The target is the ribosome-associated translation inhibitor RaiA from Psychrilyobacter.

Target sequence: MRTIIRGRHLEVTEGIRNYAEKRFGKLETYFNNIDETEVVLKYEDKKVYGVEVIVNTKGNKYIAKTKGGELYAEIDRAKEKIKGVLTKEKKKIIDGKREEKIENE

Starting minibinder sequence: SEAARRRLRELKARLAALERQVDPDGRPRYSDPPGIAGQYQNLFADLLAFARETGSEEAREAAESMRRTLDRLFDILAALQ

The two are predicted to dock like this:
Amino acid sequence: MRTIIRGRHLEVTEGIRNYAEKRFGKLETYFNNIDETEVVLKYEDKKVYGVEVIVNTKGNKYIAKTKGGELYAEIDRAKEKIKGVLTKEKKKIIDGKREEKIENE
Amino acid sequence: SEAARRRLRELKARLAALERQVDPDGRPRYSDPPGIAGQYQNLFADLLAFARETGSEEAREAAESMRRTLDRLFDILAALQ
């Protein structure tokens, strides 16, 4: 599994990169079949930060987005949001039921 | 311009105030690391945006002066899990 941290109109410092990598590197604890996690950190005008998380598994893509005034808080919120999505998907697999996945793009 | 010089003074005053909240090693003097880290990140972004808008070398230098402390603060946040 790869975790990729990218900036958009925002300089990704070593500290922010390490923070995000630690938060999203834990997703393997909740879901084993992740091929790649891409995290885009954005600075939007007027002190608004955006965080977009894209998790790719074999054949599936899961996305979470957050926006707010403190970058670290939005990173945390995005991690919790995508964790919820992946946890629900893991429950479906454990219960032995397979349903066609619905994915917002 | 006068408005730009006034804005730069305000940004640098914010930096001085934040620097009083950390010790020489970049660690928070108080027990609010998330709040201090958030304020550092916001000021870092504001200084860089101001530097891009105005061409101010002084603003870019101020932003660079924050980098080590900002990285330290985020390392501290990462360890609080």

All structures and outcomes here are computed, not measured, with each effect judged by how a structure prediction model scores the interface.

The first mutant, P34I in the binder's second helix, is predicted to bind more weakly than the starting design. Both proline and isoleucine rest against the target's Tyr72, so the contacts do not explain the loss. The starting design remains the running best.

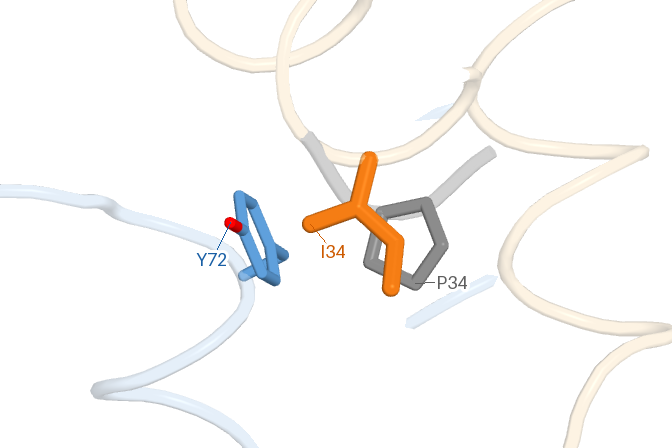
P34I beside target Tyr72, with the old side chain in gray, the new one in orange and the target in blue. Dashes in these pictures mark polar contacts in a single prediction; only those that persist from model to model count as bonds in the text.

F44L, in the same helix, brings a large predicted loss. The binder's Phe44 lies against Thr13 in a target loop, and with leucine the model cannot place the binder with confidence. The broad aromatic ring may provide a surface that the smaller side chain cannot match.

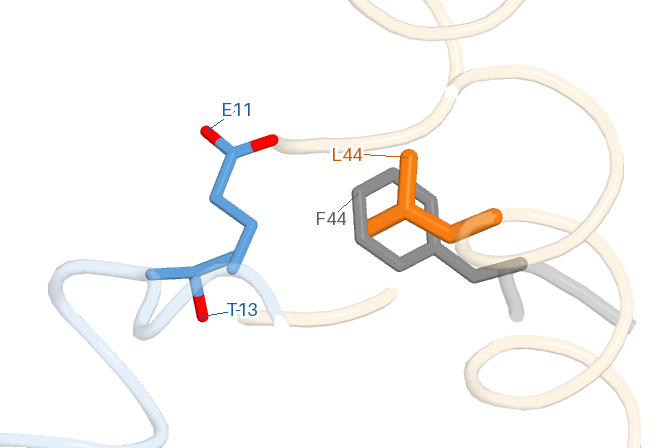
F44L with target Glu11 and Thr13.

With R67N, in the third helix, predicted binding is much weaker. The binder's Arg67 forms a salt bridge with the target's Glu11, whereas the mutant yields no reliable complex. Short, neutral asparagine presumably lacks both the reach and the charge for this pairing.

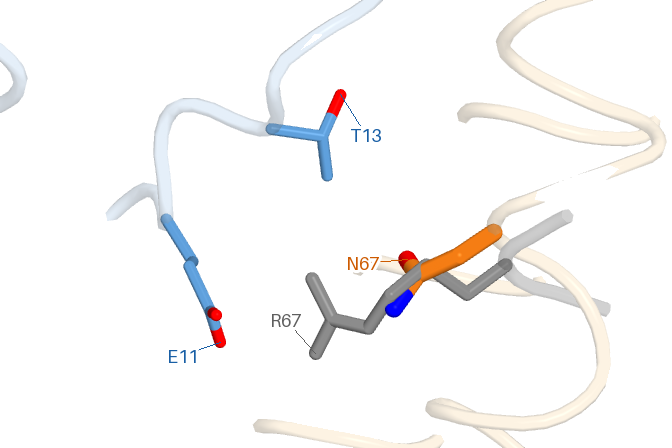
R67N with target Glu11 and Thr13.

A78W, near the end of the third helix, is expected to hurt. Alanine touches the target's Tyr19, and tryptophan extends that contact to Lys22 and Arg23. Other contacts appear elsewhere, while binder Asp46 stops packing against target Lys47. The wider footprint does not pay, perhaps because the bulky ring shifts how the binder sits.

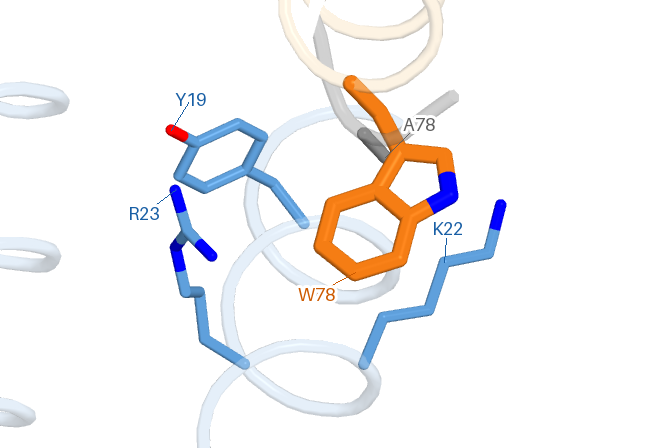
A78W with target Tyr19, Lys22 and Arg23.

The third-helix mutant F74E is far inferior by the score. The binder's Phe74 nestles among the target's Gly15, Ile16, Tyr19 and Tyr72, and glutamate leaves the binding mode uncertain. Burying a charge in this largely nonpolar site is probably costly, as is losing the ring.

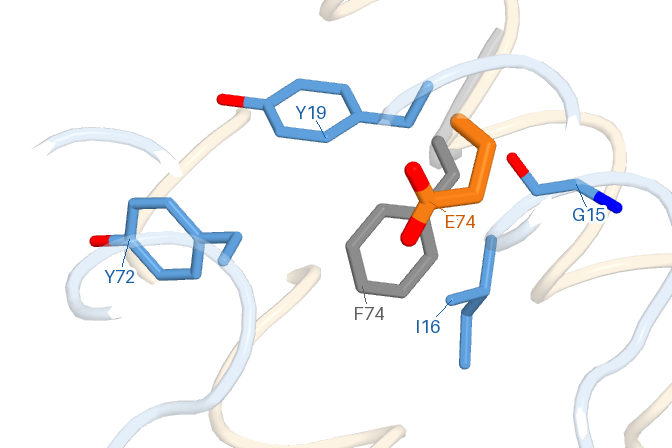
F74E overlaid on the earlier design's pose, with target Gly15, Ile16, Tyr19 and Tyr72.

A45L, in the second helix, is predicted to bind much more weakly. The methyl group of binder Ala45 meets Tyr43 on a target strand, but with leucine no convincing arrangement emerges. Although leucine is also nonpolar, it may project too far for the space available.

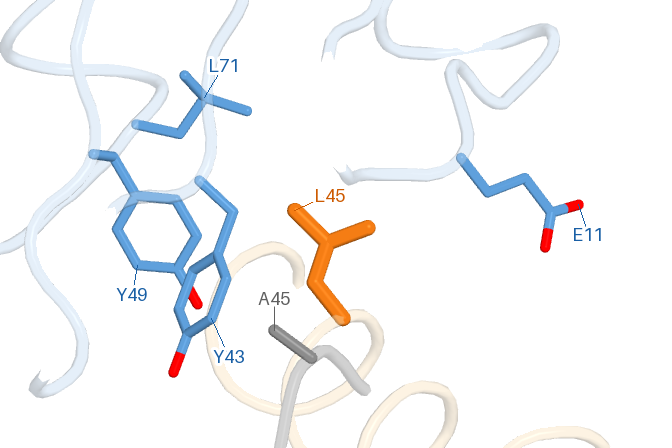
A45L with target Glu11, Tyr43, Tyr49 and Leu71.

A large predicted loss follows from R67L. Leucine suits a helix but cannot replace the salt bridge to target Glu11, and the binder's placement becomes doubtful. Since polar and nonpolar neutral replacements both fare badly, arginine's charge and length seem to be what matter.

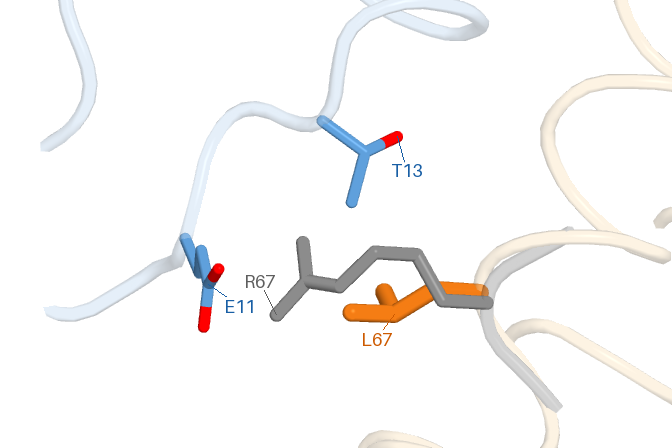
R67L overlaid on the earlier design's pose, with target Glu11 and Thr13.

A45W is expected to hurt severely. Alanine's compact contact with target Tyr43 gives way to a complex the model cannot settle. As with leucine, crowding is the likely cause.

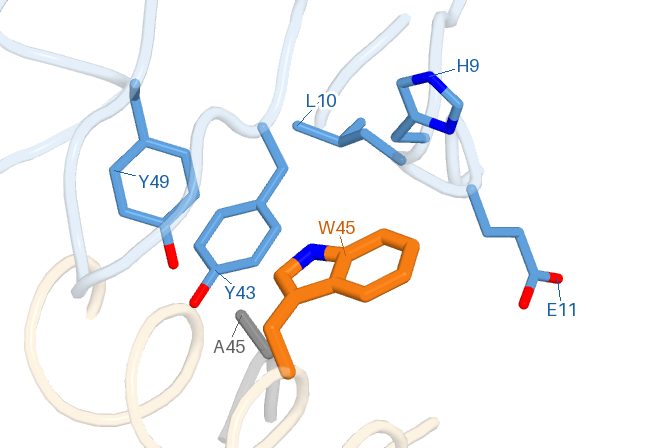
A45W with target His9, Leu10, Glu11, Tyr43 and Tyr49.

N42H, in the second helix, is predicted to bind much more tightly. Asparagine offers a hydrogen bond to the target's Tyr49. Histidine keeps that bond, lies against target Tyr49 and Lys47, and adds a hydrogen bond to the backbone of target Gly69. Elsewhere, binder Arg67 gains contact with target Thr13, while binder Gln41 loses a backbone hydrogen bond and Asp46 some packing. A ring that can both pack and hydrogen-bond appears well suited to this partly aromatic, partly polar patch. The mutant becomes the running best.

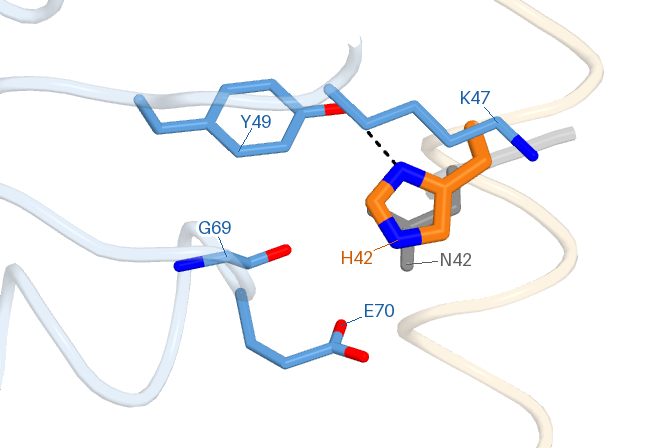
N42H with target Lys47, Tyr49, Gly69 and Glu70.

On this new background, P34A makes predicted binding weaker. Alanine still touches target Tyr72, and hydrogen bonds shift elsewhere: binder Asp46 gains one to target Tyr43, and the backbone of binder Leu77 loses one to target Arg23. With isoleucine also inferior, proline may matter for the way it constrains the helix backbone.

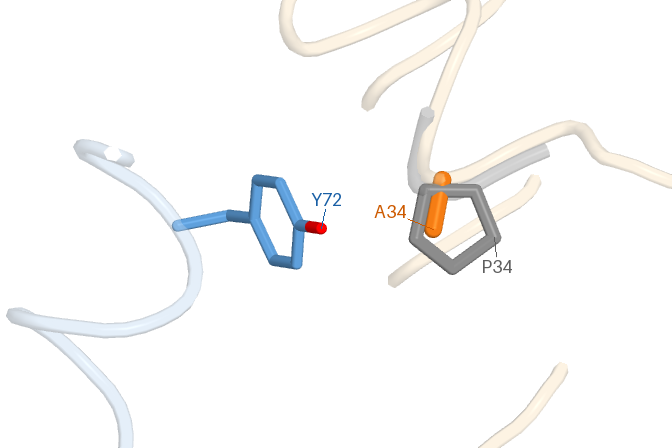
P34A beside target Tyr72.

Q81T, at the binder's C-terminus, leaves predicted binding about the same. Glutamine leans on the target's Arg23, whereas threonine hydrogen-bonds to it. The backbone bond from binder Leu77 to that arginine disappears, and binder Ala45 and Asp46 pick up contacts with target Tyr43. These exchanges may cancel, and the mutation is not kept.

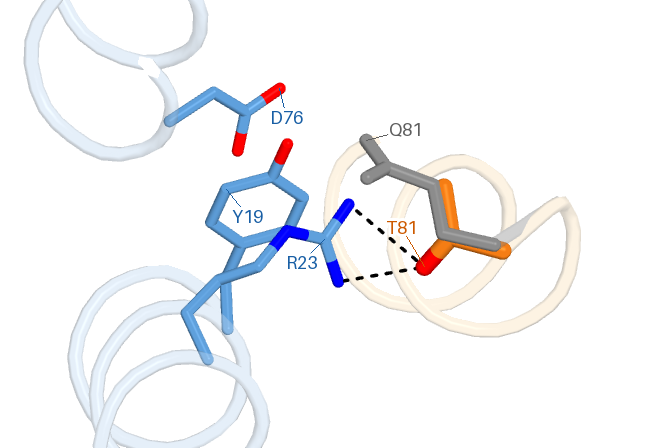
Q81T with target Tyr19, Arg23 and Asp76.

F74Y gives a predicted gain. Tyrosine occupies the same site as phenylalanine, among target Gly15, Ile16, Tyr19 and Tyr72. Binder Ala45 gains contact with target Tyr43, and binder Leu77 loses its backbone bond to target Arg23. The aromatic packing survives, but the added hydroxyl has no evident partner, so the contacts leave the gain largely unexplained. F74Y joins N42H in the running best.

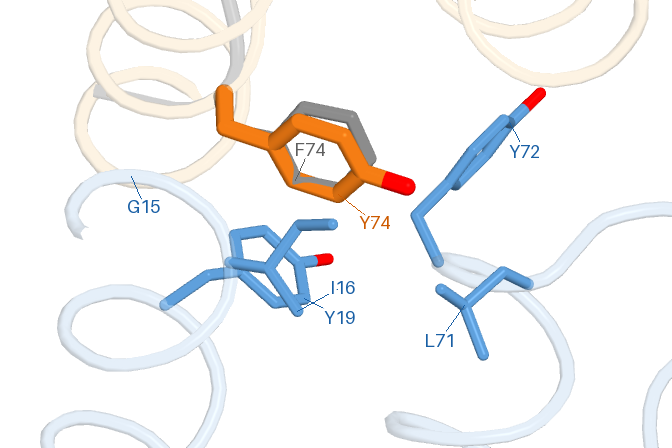
F74Y with target Gly15, Ile16, Tyr19, Leu71 and Tyr72.

Tried again on this double mutant, Q81T is about equal by the score. Glutamine now only grazes target Arg23, and threonine again forms a hydrogen bond to it. A bond at a presumably mobile, exposed chain end may be worth little, since water competes for the same groups. The binder retains Gln81.

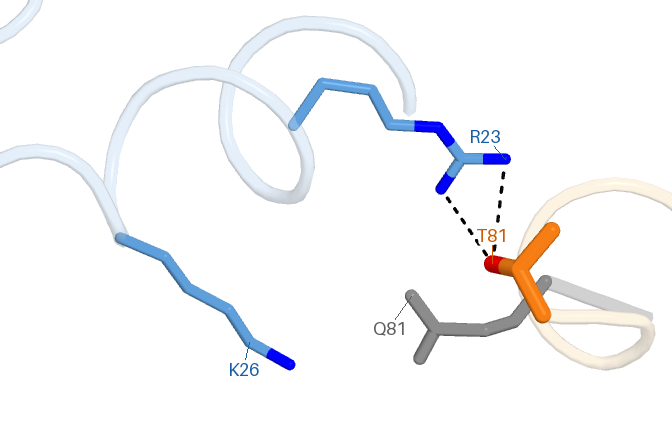
Q81T with target Arg23 and Lys26.

With A45V, predicted binding is stronger. Valine preserves alanine's contact with target Tyr43 and also reaches Tyr49. It seems to fill a small gap beside these strand tyrosines that leucine and tryptophan would overfill, so poor results with large residues need not rule out a modest increase in size. A45V is carried forward with N42H/F74Y.

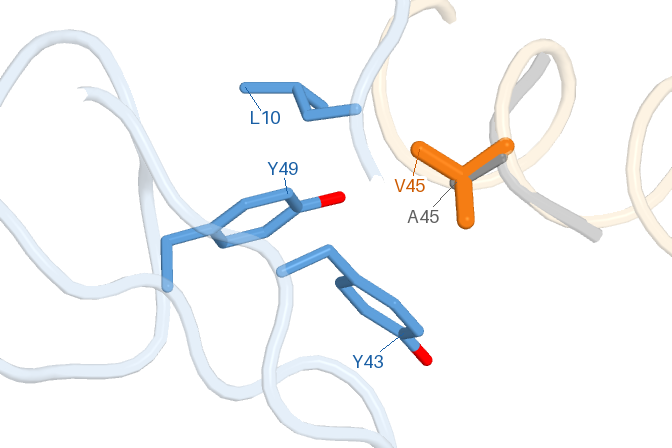
A45V with target Leu10, Tyr43 and Tyr49.

L77I, in the third helix, is inferior to the running best by the score. Both isomers contact the target's Tyr19 and Tyr72, but the mutant loses a hydrogen bond that the running best makes between binder His42 and target Glu70. Branching closer to the backbone may alter the fit enough to be felt across the interface.

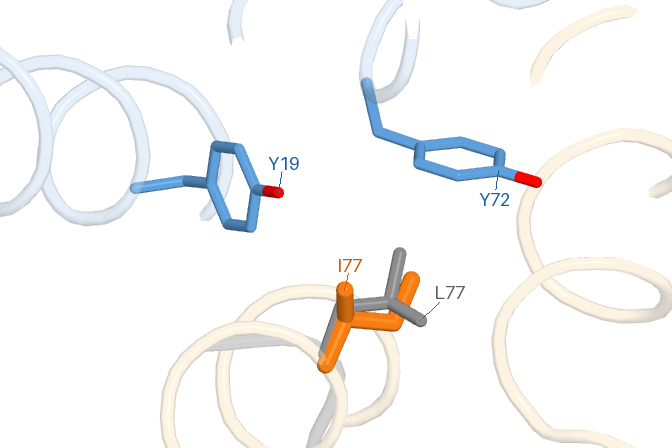
L77I with target Tyr19 and Tyr72.

L70Y, also in the third helix, produces a large predicted loss. Leucine only brushes the target's Thr13, while tyrosine presses against both Thr13 and Ile16. Meanwhile, binder His42 loses its bond to target Glu70, and binder Arg67 its contact with target Thr13. The larger ring may wedge the binder away from a better position.

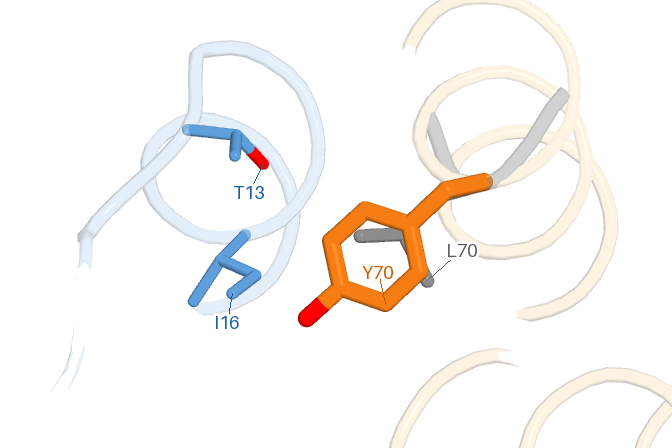
L70Y with target Thr13 and Ile16.

At the next position, D71S is predicted to bind far more weakly. The binder's Asp71 hydrogen-bonds to target Thr13 and to the backbone of Gly15, against which it also sits. Serine retains only a marginal contact with that glycine, and the same binder His42 and Arg67 contacts vanish as with L70Y. A carboxylate probably suits this spot because the start of a target helix presents free backbone NH groups, which serine may be too short to reach.

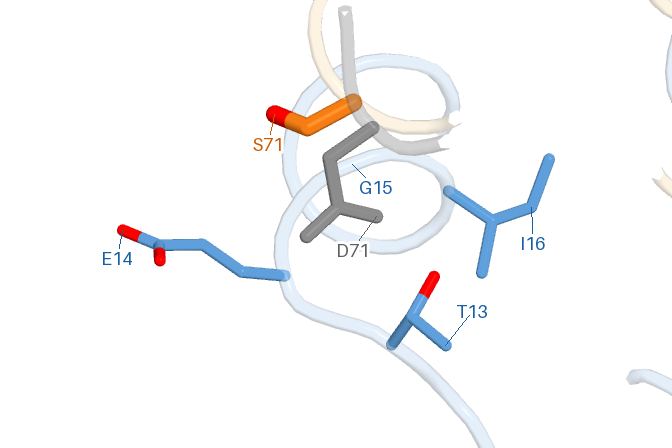
D71S with target Thr13, Glu14, Gly15 and Ile16.

A78S is expected neither to help nor to hurt appreciably. Serine maintains alanine's contact with target Tyr19, and a backbone hydrogen bond to target Lys22 appears. Given the result with tryptophan, small size seems more important here than polarity. Alanine stays.

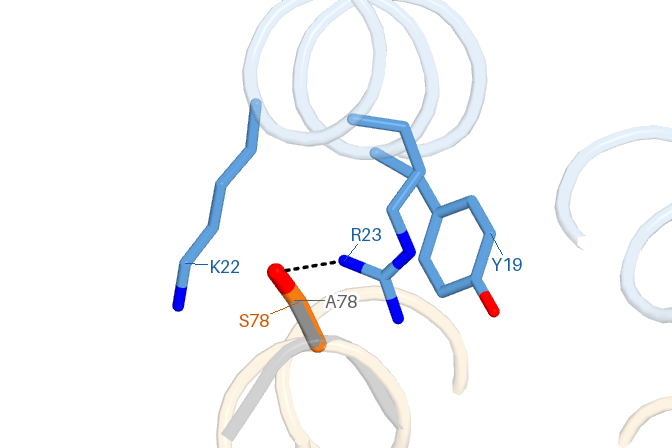
A78S with target Tyr19, Lys22 and Arg23.

Y74R makes predicted binding much weaker. Tyrosine fits among target Gly15, Ile16, Tyr19 and Tyr72, but arginine gives no trustworthy binding mode. Charges of both signs have now fared badly here, which suggests that the site calls for a neutral aromatic ring.

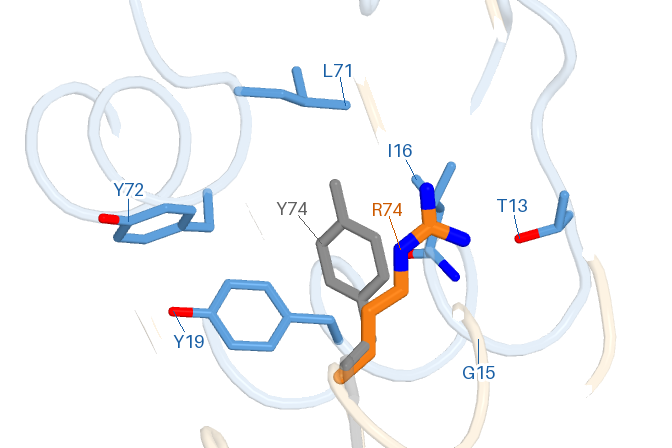
Y74R overlaid on the earlier design's pose, with target Thr13, Gly15, Ile16, Tyr19, Leu71 and Tyr72.

The best design overall is N42H/A45V/F74Y. Its interface is modelled with confidence, and it is predicted to bind much more tightly than the starting design.

Final sequence: SEAARRRLRELKARLAALERQVDPDGRPRYSDPPGIAGQYQHLFVDLLAFARETGSEEAREAAESMRRTLDRLYDILAALQ

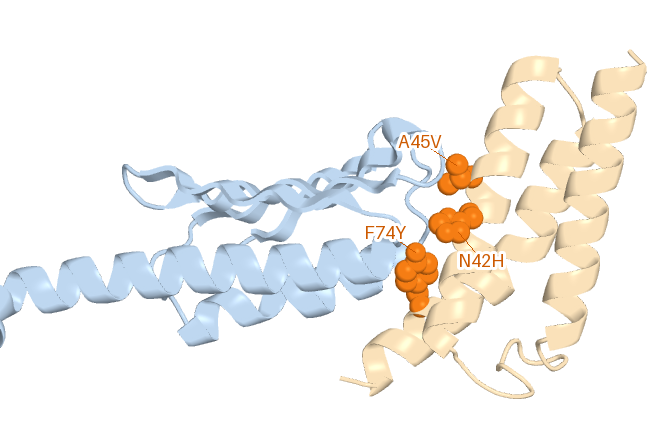
The final complex, with the target in pale blue, the binder in pale orange and the mutated side chains as orange spheres.

The predictions favor a binder that meets RaiA with two helices. On the binder's second helix, they favor histidine at 42, the source of the largest gain, to combine packing and hydrogen bonds around target Lys47, Tyr49, Gly69 and Glu70. Position 45 does best with a compact valine against target Tyr43 and Tyr49. Binder Phe44 is worth keeping beside target Glu11 and Thr13, as is binder Pro34 beside target Tyr72.

On the third helix, the predictions favor arginine at 67 for the salt bridge to target Glu11, and aspartate at 71 for hydrogen bonds to target Thr13 and Gly15. An aromatic ring at 74, preferably tyrosine, and leucine at 77 cover the patch around target Tyr19 and Tyr72. Binder position 78 accepts alanine or serine, and 81 glutamine or threonine. The changes to avoid in the binder are a charge at 74, large side chains at 45 or 78, tyrosine at 70, and smaller replacements at 44, 67 or 71. Added contacts alone do not ensure stronger predicted binding, and seem to help only where the new side chain fits the available space.